Q: The target is a TKL protein kinase from Phytophthora: MKETDNSYVSVWEDPQLIALRLNANEIEDVRKIGGGAFADVWLVKYRGTQLFASKRLRKMQETQQNTHRFVEEIKMASKFDHPNIVMLVGAAWTIESELQALSEYMVGGDLREFLIYPHTPRTWTDRKLQIATDVIEALVYLHSFNPSVVHRDLKSRNILLSKEMQAKMTDFGVSRIMSEENTMTQGVGTSRWEAPEVLAGKEDYNQAADIFSFGVVRSIRSR

The starting minibinder is: SLNLKNLDPRDLIKFQKSVIKLLRELRKSGNDDLIEEFDERMDAIEEKAKKAVEKTDDAEEIKEIIKKFFEEAAEAFREAKEKLQ

Predicted structure:
């Protein structure tokens, strides 16, 4: 009987992740700037000079499955190079733990907070039309891949604003590369825009993603 | 010409671009009343679609609701564009 080696490659041995590796000792925490049930986001200083956002699983959520999902998120984000996509800078970890993803720091915060701010007009302004244009350009870029990339969790909290109020798409944890014969994998994002198709949790995500992105563009006017 | 019946991502993006372009033209020409009218109609179309999706778990029904949503949105767009001219 021949022995076949079907060994599973550890996520820590993934060449794509290793290529993104930064020295964790060069990353200094500044303050927590966000978080949710599974992850926290910290403002960090890299090499004493540059500010980045650092996303990390919460300790209680640092399971093998969640770590694998986070590595896939990092790998997906690393594929993008576009002015309306938040740039992934790299990743850092210690001995197969404490994985953090560093991305450009978006000083303006998220679009939802901008839209609900009391002095933000509730009508279409030139600023809002430019933000809508920025989001559309990000979608054009993702859909230009062959096969297309679908975000699947596009919402105003996943649109961040630079100091200059340029909008950029982020949070690719549920994104996927579409195929011509696309079969949807399981999993809808933990939060979603109020687009009708996503509320039902249905399986046809290439159509859902595009309707979802239309809902995000529409919501920029009103809140 | 946009064909939204197939829910093709490229056609849906082209439609979104057209709506933004129309809104820019309406603002530039001082047609705030037309913008408000278009936005109110789109809000109604969107609310109708949201309520319909909430009443069903059937994927084919949801797909039909989505097709109807974009058909009505395209009609609203064409009427607003016609009024600009």
């Amino acid at each position: 009987m021949k022995e076949t080696d079907n060994s599973y490659v550890s996520v820590w041995e993934d060449p794509q992740l290793i290529a993104l590796r930064l020295n964790a000792n060069e990353i200094e925490d500044v303050r927590k700037i966000g978080g949710g049930a599974f992850a926290d986001v910290w403002l960090v200083k890299y090499r004493g000079t540059q500010l980045f956002a650092s996303k990390r699983l919460r300790k209680m959520q640092e399971t093998q499955q969640n770590t694998h999902r986070f590595v896939e998120e990092i790998k997906m984000a690393s594929k993008f190079d576009h002015p309306n996509i938040v740039m992934l800078v790299g990743a850092a970890w210690t001995i197969e733990s404490e994985l953090q993803a560093l991305s450009e720091y978006m000083v303006g915060g998220d679009l939802r907070e901008f839209l609900i701010y009391p002095h933000t007009p509730r009508t279409w302004t030139d600023r809002k039309l430019q933000i809508a244009t920025d989001v559309i350009e990000a979608l054009v870029y993702l859909h230009s891949f062959n096969p297309s990339v679908v975000h699947r969790d596009l919402k105003s909290r996943n649109i961040l604003l630079s100091k200059e109020m340029q909008a950029k798409m982020t949070d690719f944890g549920v994104s996927r590369i579409m195929s011509e014969e696309n079969t949807m994998t399981q999993g809808v994002g933990t939060s979603r825009w109020e687009a009708p198709e996503v509320l039902a949790g249905k399986e046809d995500y290439n159509q859902a993603a595009d309707i979802f992105s239309f809902g995000v563009v529409r919501s920029i006017r009103s809140r | 010409s946009l064909n939204l019946k197939n829910l093709d991502p490229r056609d849906l993006i082209k439609f979104q671009k057209s709506v933004i372009k129309l809104l820019r033209e309406l603002r530039k020409s001082g047609n705030d009343d037309l913008i408000e009218e278009f936005d109110e109609r789109m809000d109604a179309i969107e609310e109708k679609a949201k309520k319909a999706v909430e009443k069903t778990d059937d994927a084919e029904e949801i797909k039909e609701i989505i097709k109807k949503f974009f058909e009505e949105a395209a009609e609203a767009f064409r009427e607003a564009k016609e009024k600009l001219q």

A: All structures and binding effects here are computed, not measured.

Q: Should the binder swap E46K go into affinity maturation?

A: Yes; it is predicted to boost binding. On helix 2, E46 grazes the target's G215 and R218, while K46 grazes G215 and V216. The pose shifts: binder I20 gains target I136, and binder D39 loses its salt bridge to target R218. Lysine's own contacts hardly explain the gain, but this becomes the running best.

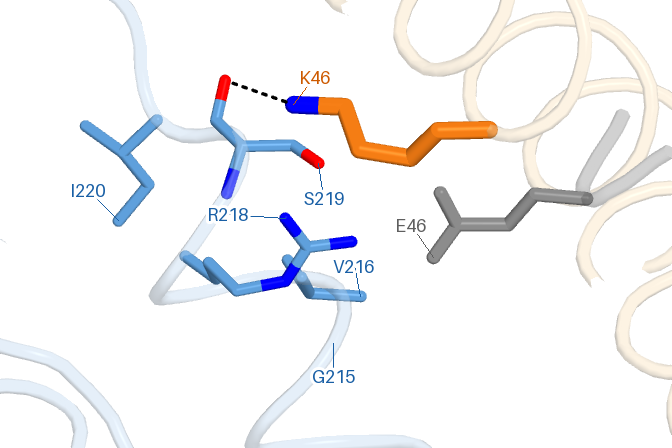
E46K near target G215, V216 and R218, with the old side chain gray, the new orange and target residues blue. Dashes in these pictures mark polar contacts in a single prediction; some don't hold up in repeat predictions, and the text doesn't count them.

Q: Verdict on Q16R?

A: Strongly detrimental, by prediction. Q16, on helix 1, rests against target F214, whereas the arginine variant has no reliable placement. A longer, charged side chain may suit that nonpolar neighbor poorly.

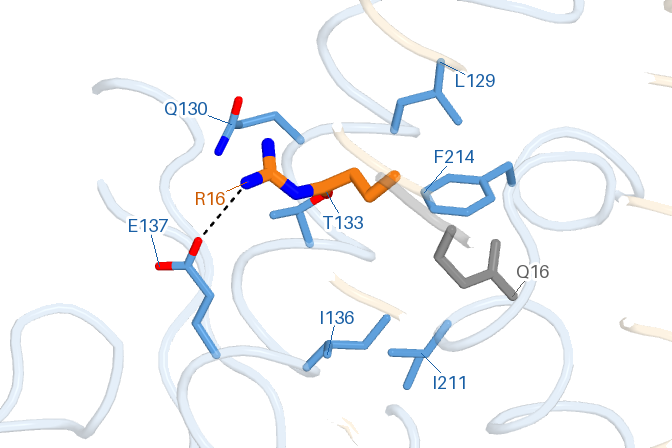
Q16R with target I136, I211 and F214.

Q: With K46D, I66M and F69Y, is binding tighter or looser than for the running best?

A: Tighter, as modelled. D46 hydrogen-bonds to target S219, where lysine made only glancing contacts nearby. On helix 3, M66 keeps isoleucine's contact with target F212 and adds A209, while Y69 stays against F212. A short hydrogen-bond acceptor and a flexible hydrophobic chain plausibly fit better, though no swap is isolated. All three carry forward.

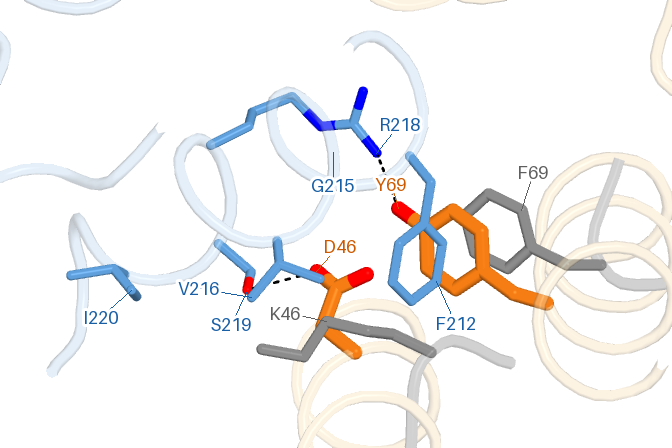
K46D and F69Y with target F212, G215 and S219.

Q: Is binding diminished with Q16M, D57N and L84M?

A: Yes, in the prediction. M16 still meets target F214, loop residue N57 newly brushes target K202, and position 84 stays off the interface. The pose shifts and binder I13 loses target I136, which may matter more than the swaps' own contacts.

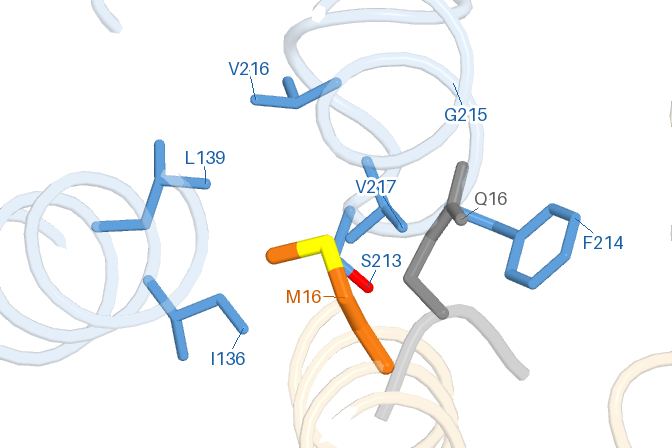
Q16M with target I136 and F214.

Q: Should K17M, D39P and E60I go into maturation?

A: No; they are predicted to undermine binding severely. M17 keeps target I136 but loses lysine's salt bridge to E137. P39 still touches target W124 and R221, without aspartate's hydrogen bond and salt bridge, and proline may strain helix 2. Position 60 makes no lasting contact either way. The lost polar pairings could outweigh the shifted pose's new bonds to target K202.

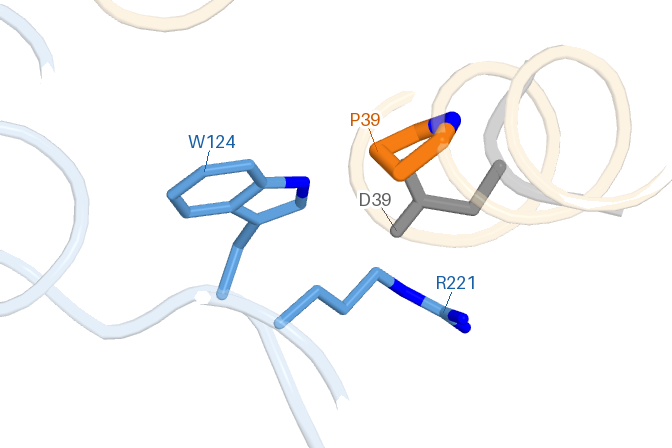
D39P with target W124 and R221, the old binder overlaid on the new pose.

Q: Verdict on L7E, L23F and K63Y?

A: Predicted to be very detrimental. Beforehand, loop residue L7 skims target A208, L23 lies against target W124 and L129, and K63 has no stable partner. The variant cannot be placed confidently. Phenylalanine might crowd leucine's site, but the cause is unresolved.

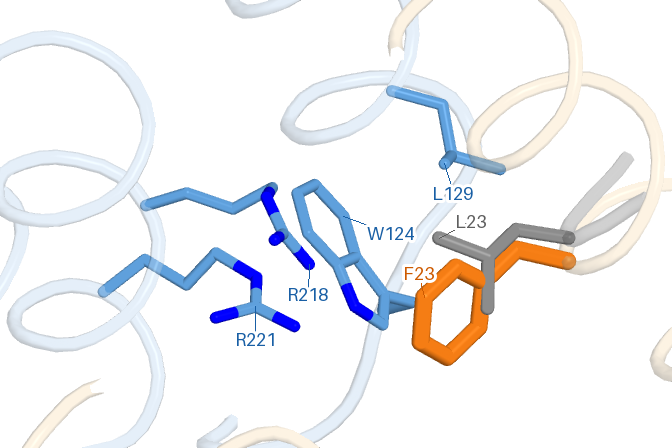
L23F with target W124 and L129.

Q: Tighter or looser with Q16F, V19T and K63F?

A: Much looser, as computed. Position 16 leaves target F214 for L129, A132 and I136. Previously unengaged, positions 19 and 63 now touch target L129 and brush Y205, respectively. The shift costs binder P9, L12 and I13 their contacts with target Q207, A208 and V140, so the new packing seems a poor trade.

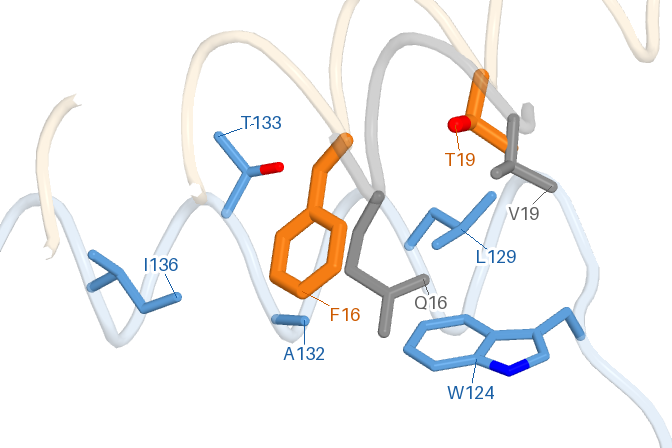
Q16F and V19T with target L129, A132 and I136, the old binder overlaid on the new pose.

Q: Is binding diminished by Q16M alone?

A: Yes, greatly, in the model. Methionine moves from target F214 to L129. Binder L12 and L23 lose target A208 and W124, despite a new salt bridge from binder D46 to target R221. Glutamine may help hold helix 1 in position. Why this fares worse than Q16M with D57N and L84M is unclear.

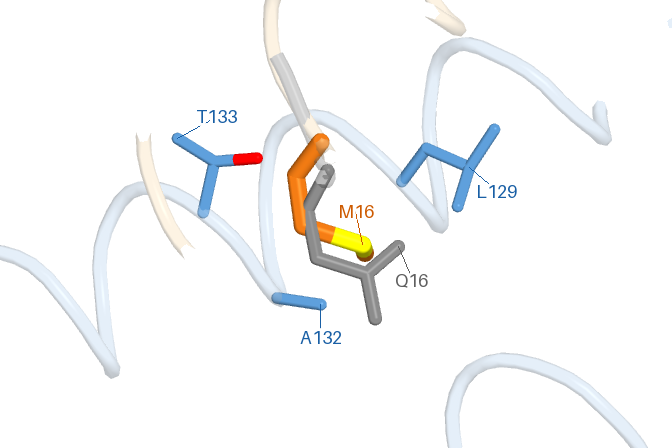
Q16M with target L129, A132 and T133, the old binder overlaid on the new pose.

Q: Should P9Y go into maturation?

A: No; it is expected to weaken binding. Early in helix 1, proline touches target Q207, and tyrosine adds H143, D204 and I211. But the pose shifts, and binder R24 loses its hydrogen bond to target L129's backbone while binder D46 loses packing against target S219. Bulk at one end may unseat contacts elsewhere.

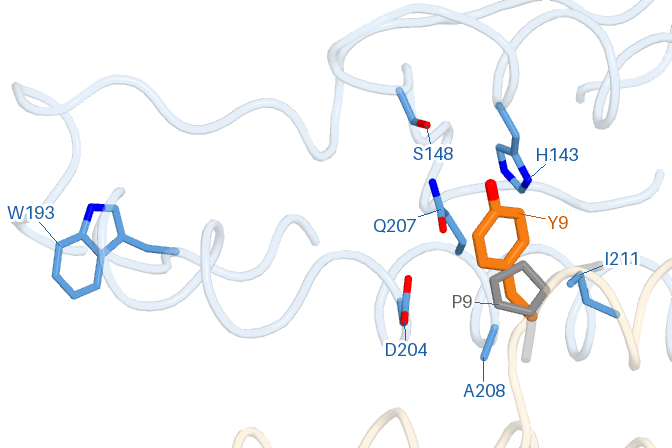
P9Y with target H143, D204, Q207 and I211.

Q: Verdict on Q16V, L23K and K63R?

A: Heavily detrimental, as predicted. The binder adopts a different pose, with V16 on target L129 instead of F214. K23 trades leucine's packing against target W124 and L129 for a hydrogen bond to W124's backbone, and R63 only skims target N206 and A208. Charge probably suits that hydrophobic patch poorly, though the swaps share the blame.

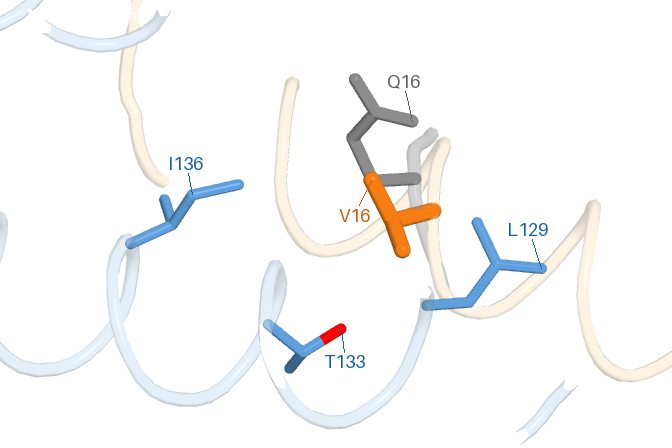
Q16V with target L129, T133 and I136, the old binder overlaid on the new pose.

Q: Tighter or looser with L7F?

A: Far looser, by prediction. Leucine's light touch on target A208 disappears, and the shifted binder loses contacts from P9 to target Q207, I13 to I136 and R27 to L129. So faint an original contact hardly explains this; the loop may help position helix 1.

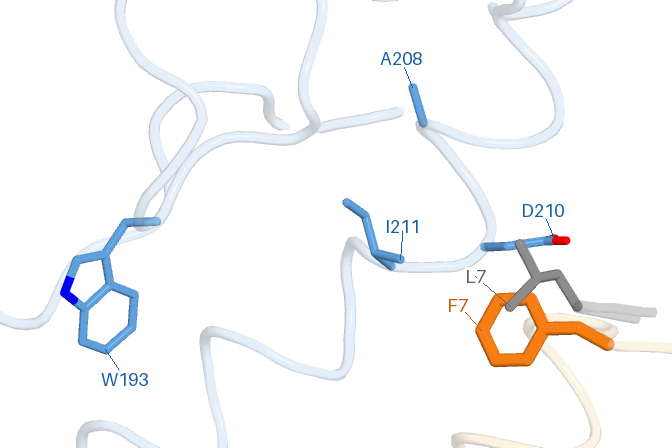
L7F with target A208 and I211.

Q: Is binding diminished with Q16F, K17N and F70N?

A: Yes, sharply, as modelled, and no dependable pose emerges. The swaps remove glutamine beside target F214, lysine's charge beside target E137, and an aromatic ring against target I211 and F212. Any of these losses could contribute.

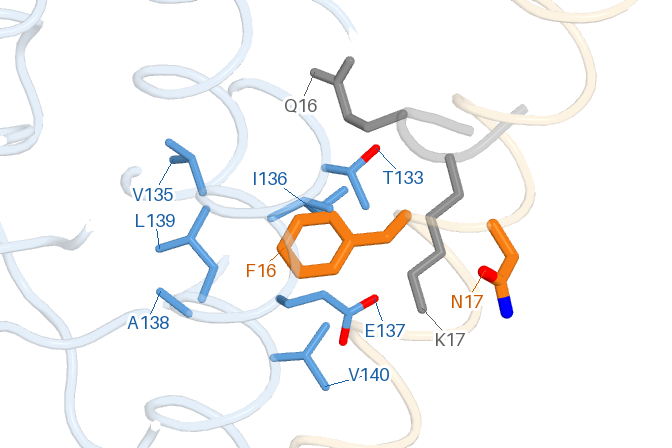
Q16F and K17N with target I136 and E137, the variant overlaid on the earlier design's pose.

Q: Should R27V, M42E and A59P go into maturation?

A: Yes; together they are predicted to strengthen binding. V27 packs against target W124, giving up arginine's hydrogen bond to that residue's backbone, salt bridge to D126 and contacts with T125 and L129. E42 forms a salt bridge with target R218, which methionine only brushed. Position 59 exchanges target L199 and A200 for a light touch on Y205. The new charge pair is a plausible but unisolated cause. This becomes the running best.

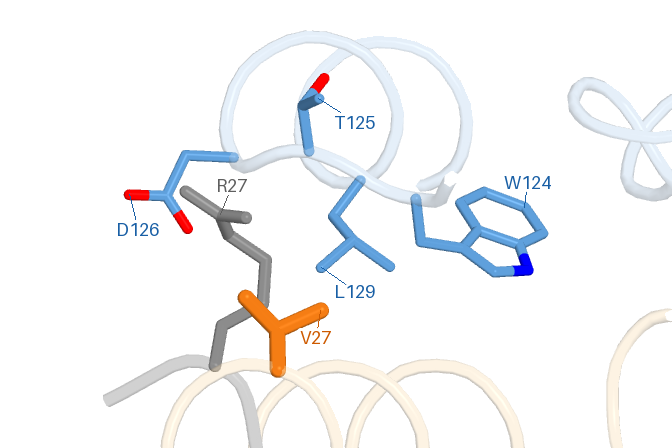
R27V with target W124, T125, D126 and L129.

Q: Verdict on L12I, Q16M and R24K?

A: Markedly detrimental in the prediction. I12 keeps leucine's contacts with target A208 and I211. In the running best, Q16 now hydrogen-bonds to target R218 and the backbone of I211; methionine makes neither bond. K24 keeps target L129 but loses arginine's hydrogen bond to T133. These missing bonds probably contribute.

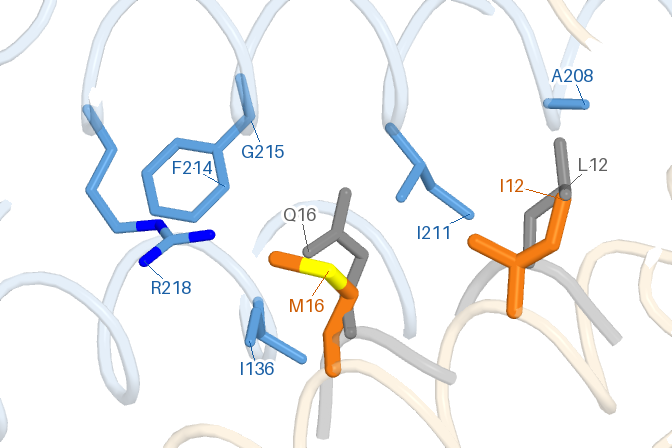
Q16M and L12I with target A208, I211, F214 and R218.

Q: Tighter or looser with L7P, V27R and P59T?

A: Much looser, as computed, with no trustworthy placement. Beforehand, L7 skims target D204 and A208, V27 rests on W124, and P59 brushes Y205. Arginine worked at 27 in earlier designs, so the other swaps are likelier suspects.

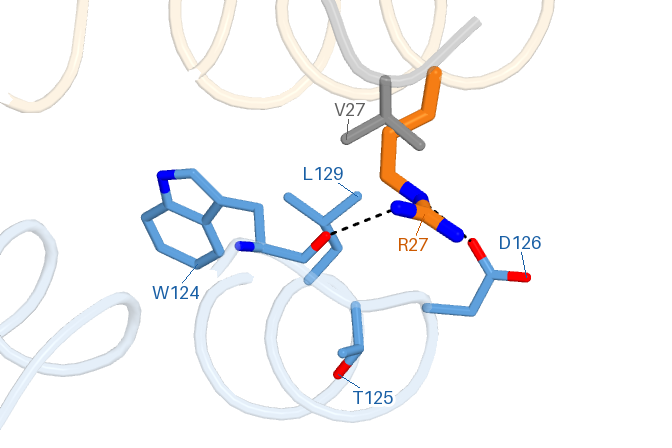
V27R with target W124 and D126.

Q: Is binding diminished by Q16M alone on this running best?

A: Yes, the prediction is weaker. Methionine contacts target I136, F214 and R218, but both of glutamine's hydrogen bonds vanish, as does binder D46's bond to target S219. Hydrophobic contact apparently cannot replace the amide.

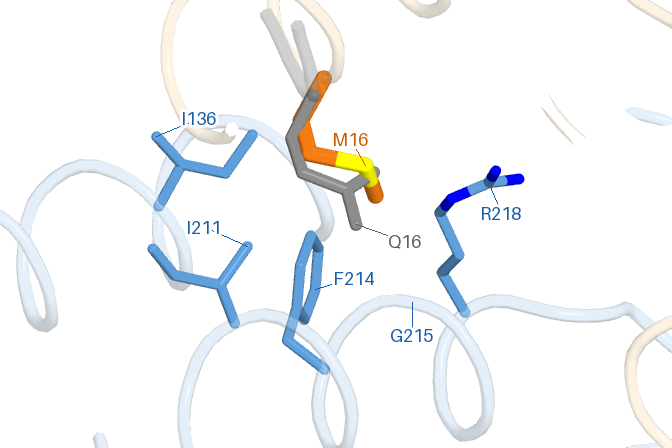
Q16M with target I136, I211, F214 and R218.

Q: Should I13Y, R24M and F70Y go into maturation?

A: No; they are predicted to reduce binding. Y13 keeps target I136, V140 and I211 and adds a hydrogen bond to H143. M24 keeps target L129 but loses the bond to T133. Y70 trades packing against target I211 and F212 for a bond to F212's backbone. Binder Q16 also loses its bond to target I211, and binder M66 loses A208 and A209. The new hydroxyls seem not to compensate.

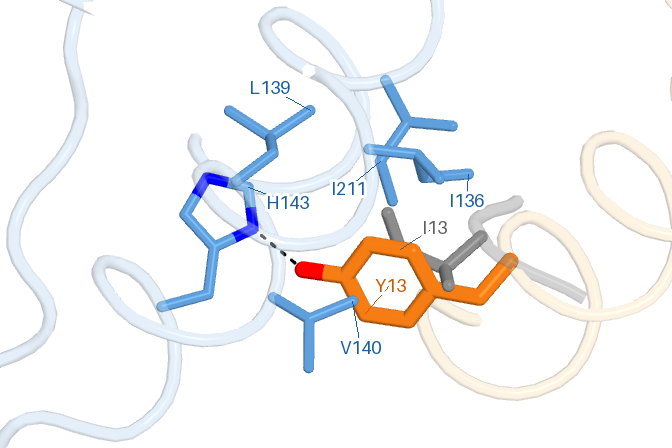
I13Y with target I136, V140, H143 and I211.

Q: Which design is best overall?

A: The one carrying R27V, M42E, E46D, A59P, I66M and F69Y, with a confidently modelled interface and far better predicted binding than the start: SLNLKNLDPRDLIKFQKSVIKLLRELVKSGNDDLIEEFDEREDAIDEKAKKAVEKTDDPEEIKEIMKKYFEEAAEAFREAKEKLQ

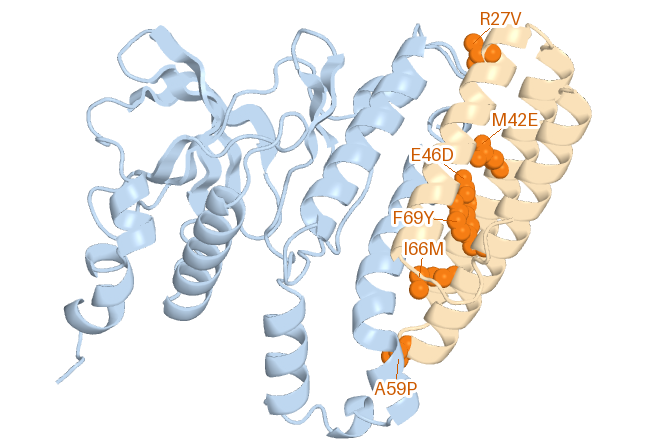
The final complex, with the target pale blue, the binder pale orange and side chains changed from the start as orange spheres.

Q: What does this target want from a binder?

A: The predictions favor glutamine at binder position 16, bonding to target I211 and R218; every variant replacing it fares worse. Along helix 1, they favor aliphatic L12, I13, I20 and L23 against target A208, I136, A132 and W124, with basic K17 and R24 reaching target E137 and T133.

On helix 2, they favor acidic D39, E42, D43 and D46, facing target W124, R218, R223 and S219, respectively. On helix 3, they favor methionine at 66 and aromatic rings at 69 and 70 around target F212. Many of these preferences rest on contacts and grouped swaps.

They disfavor aromatic bulk at 7 or 9 and, less certainly, proline at 39, lysine at 23, and new contacts that come at the cost of displacing helix 1.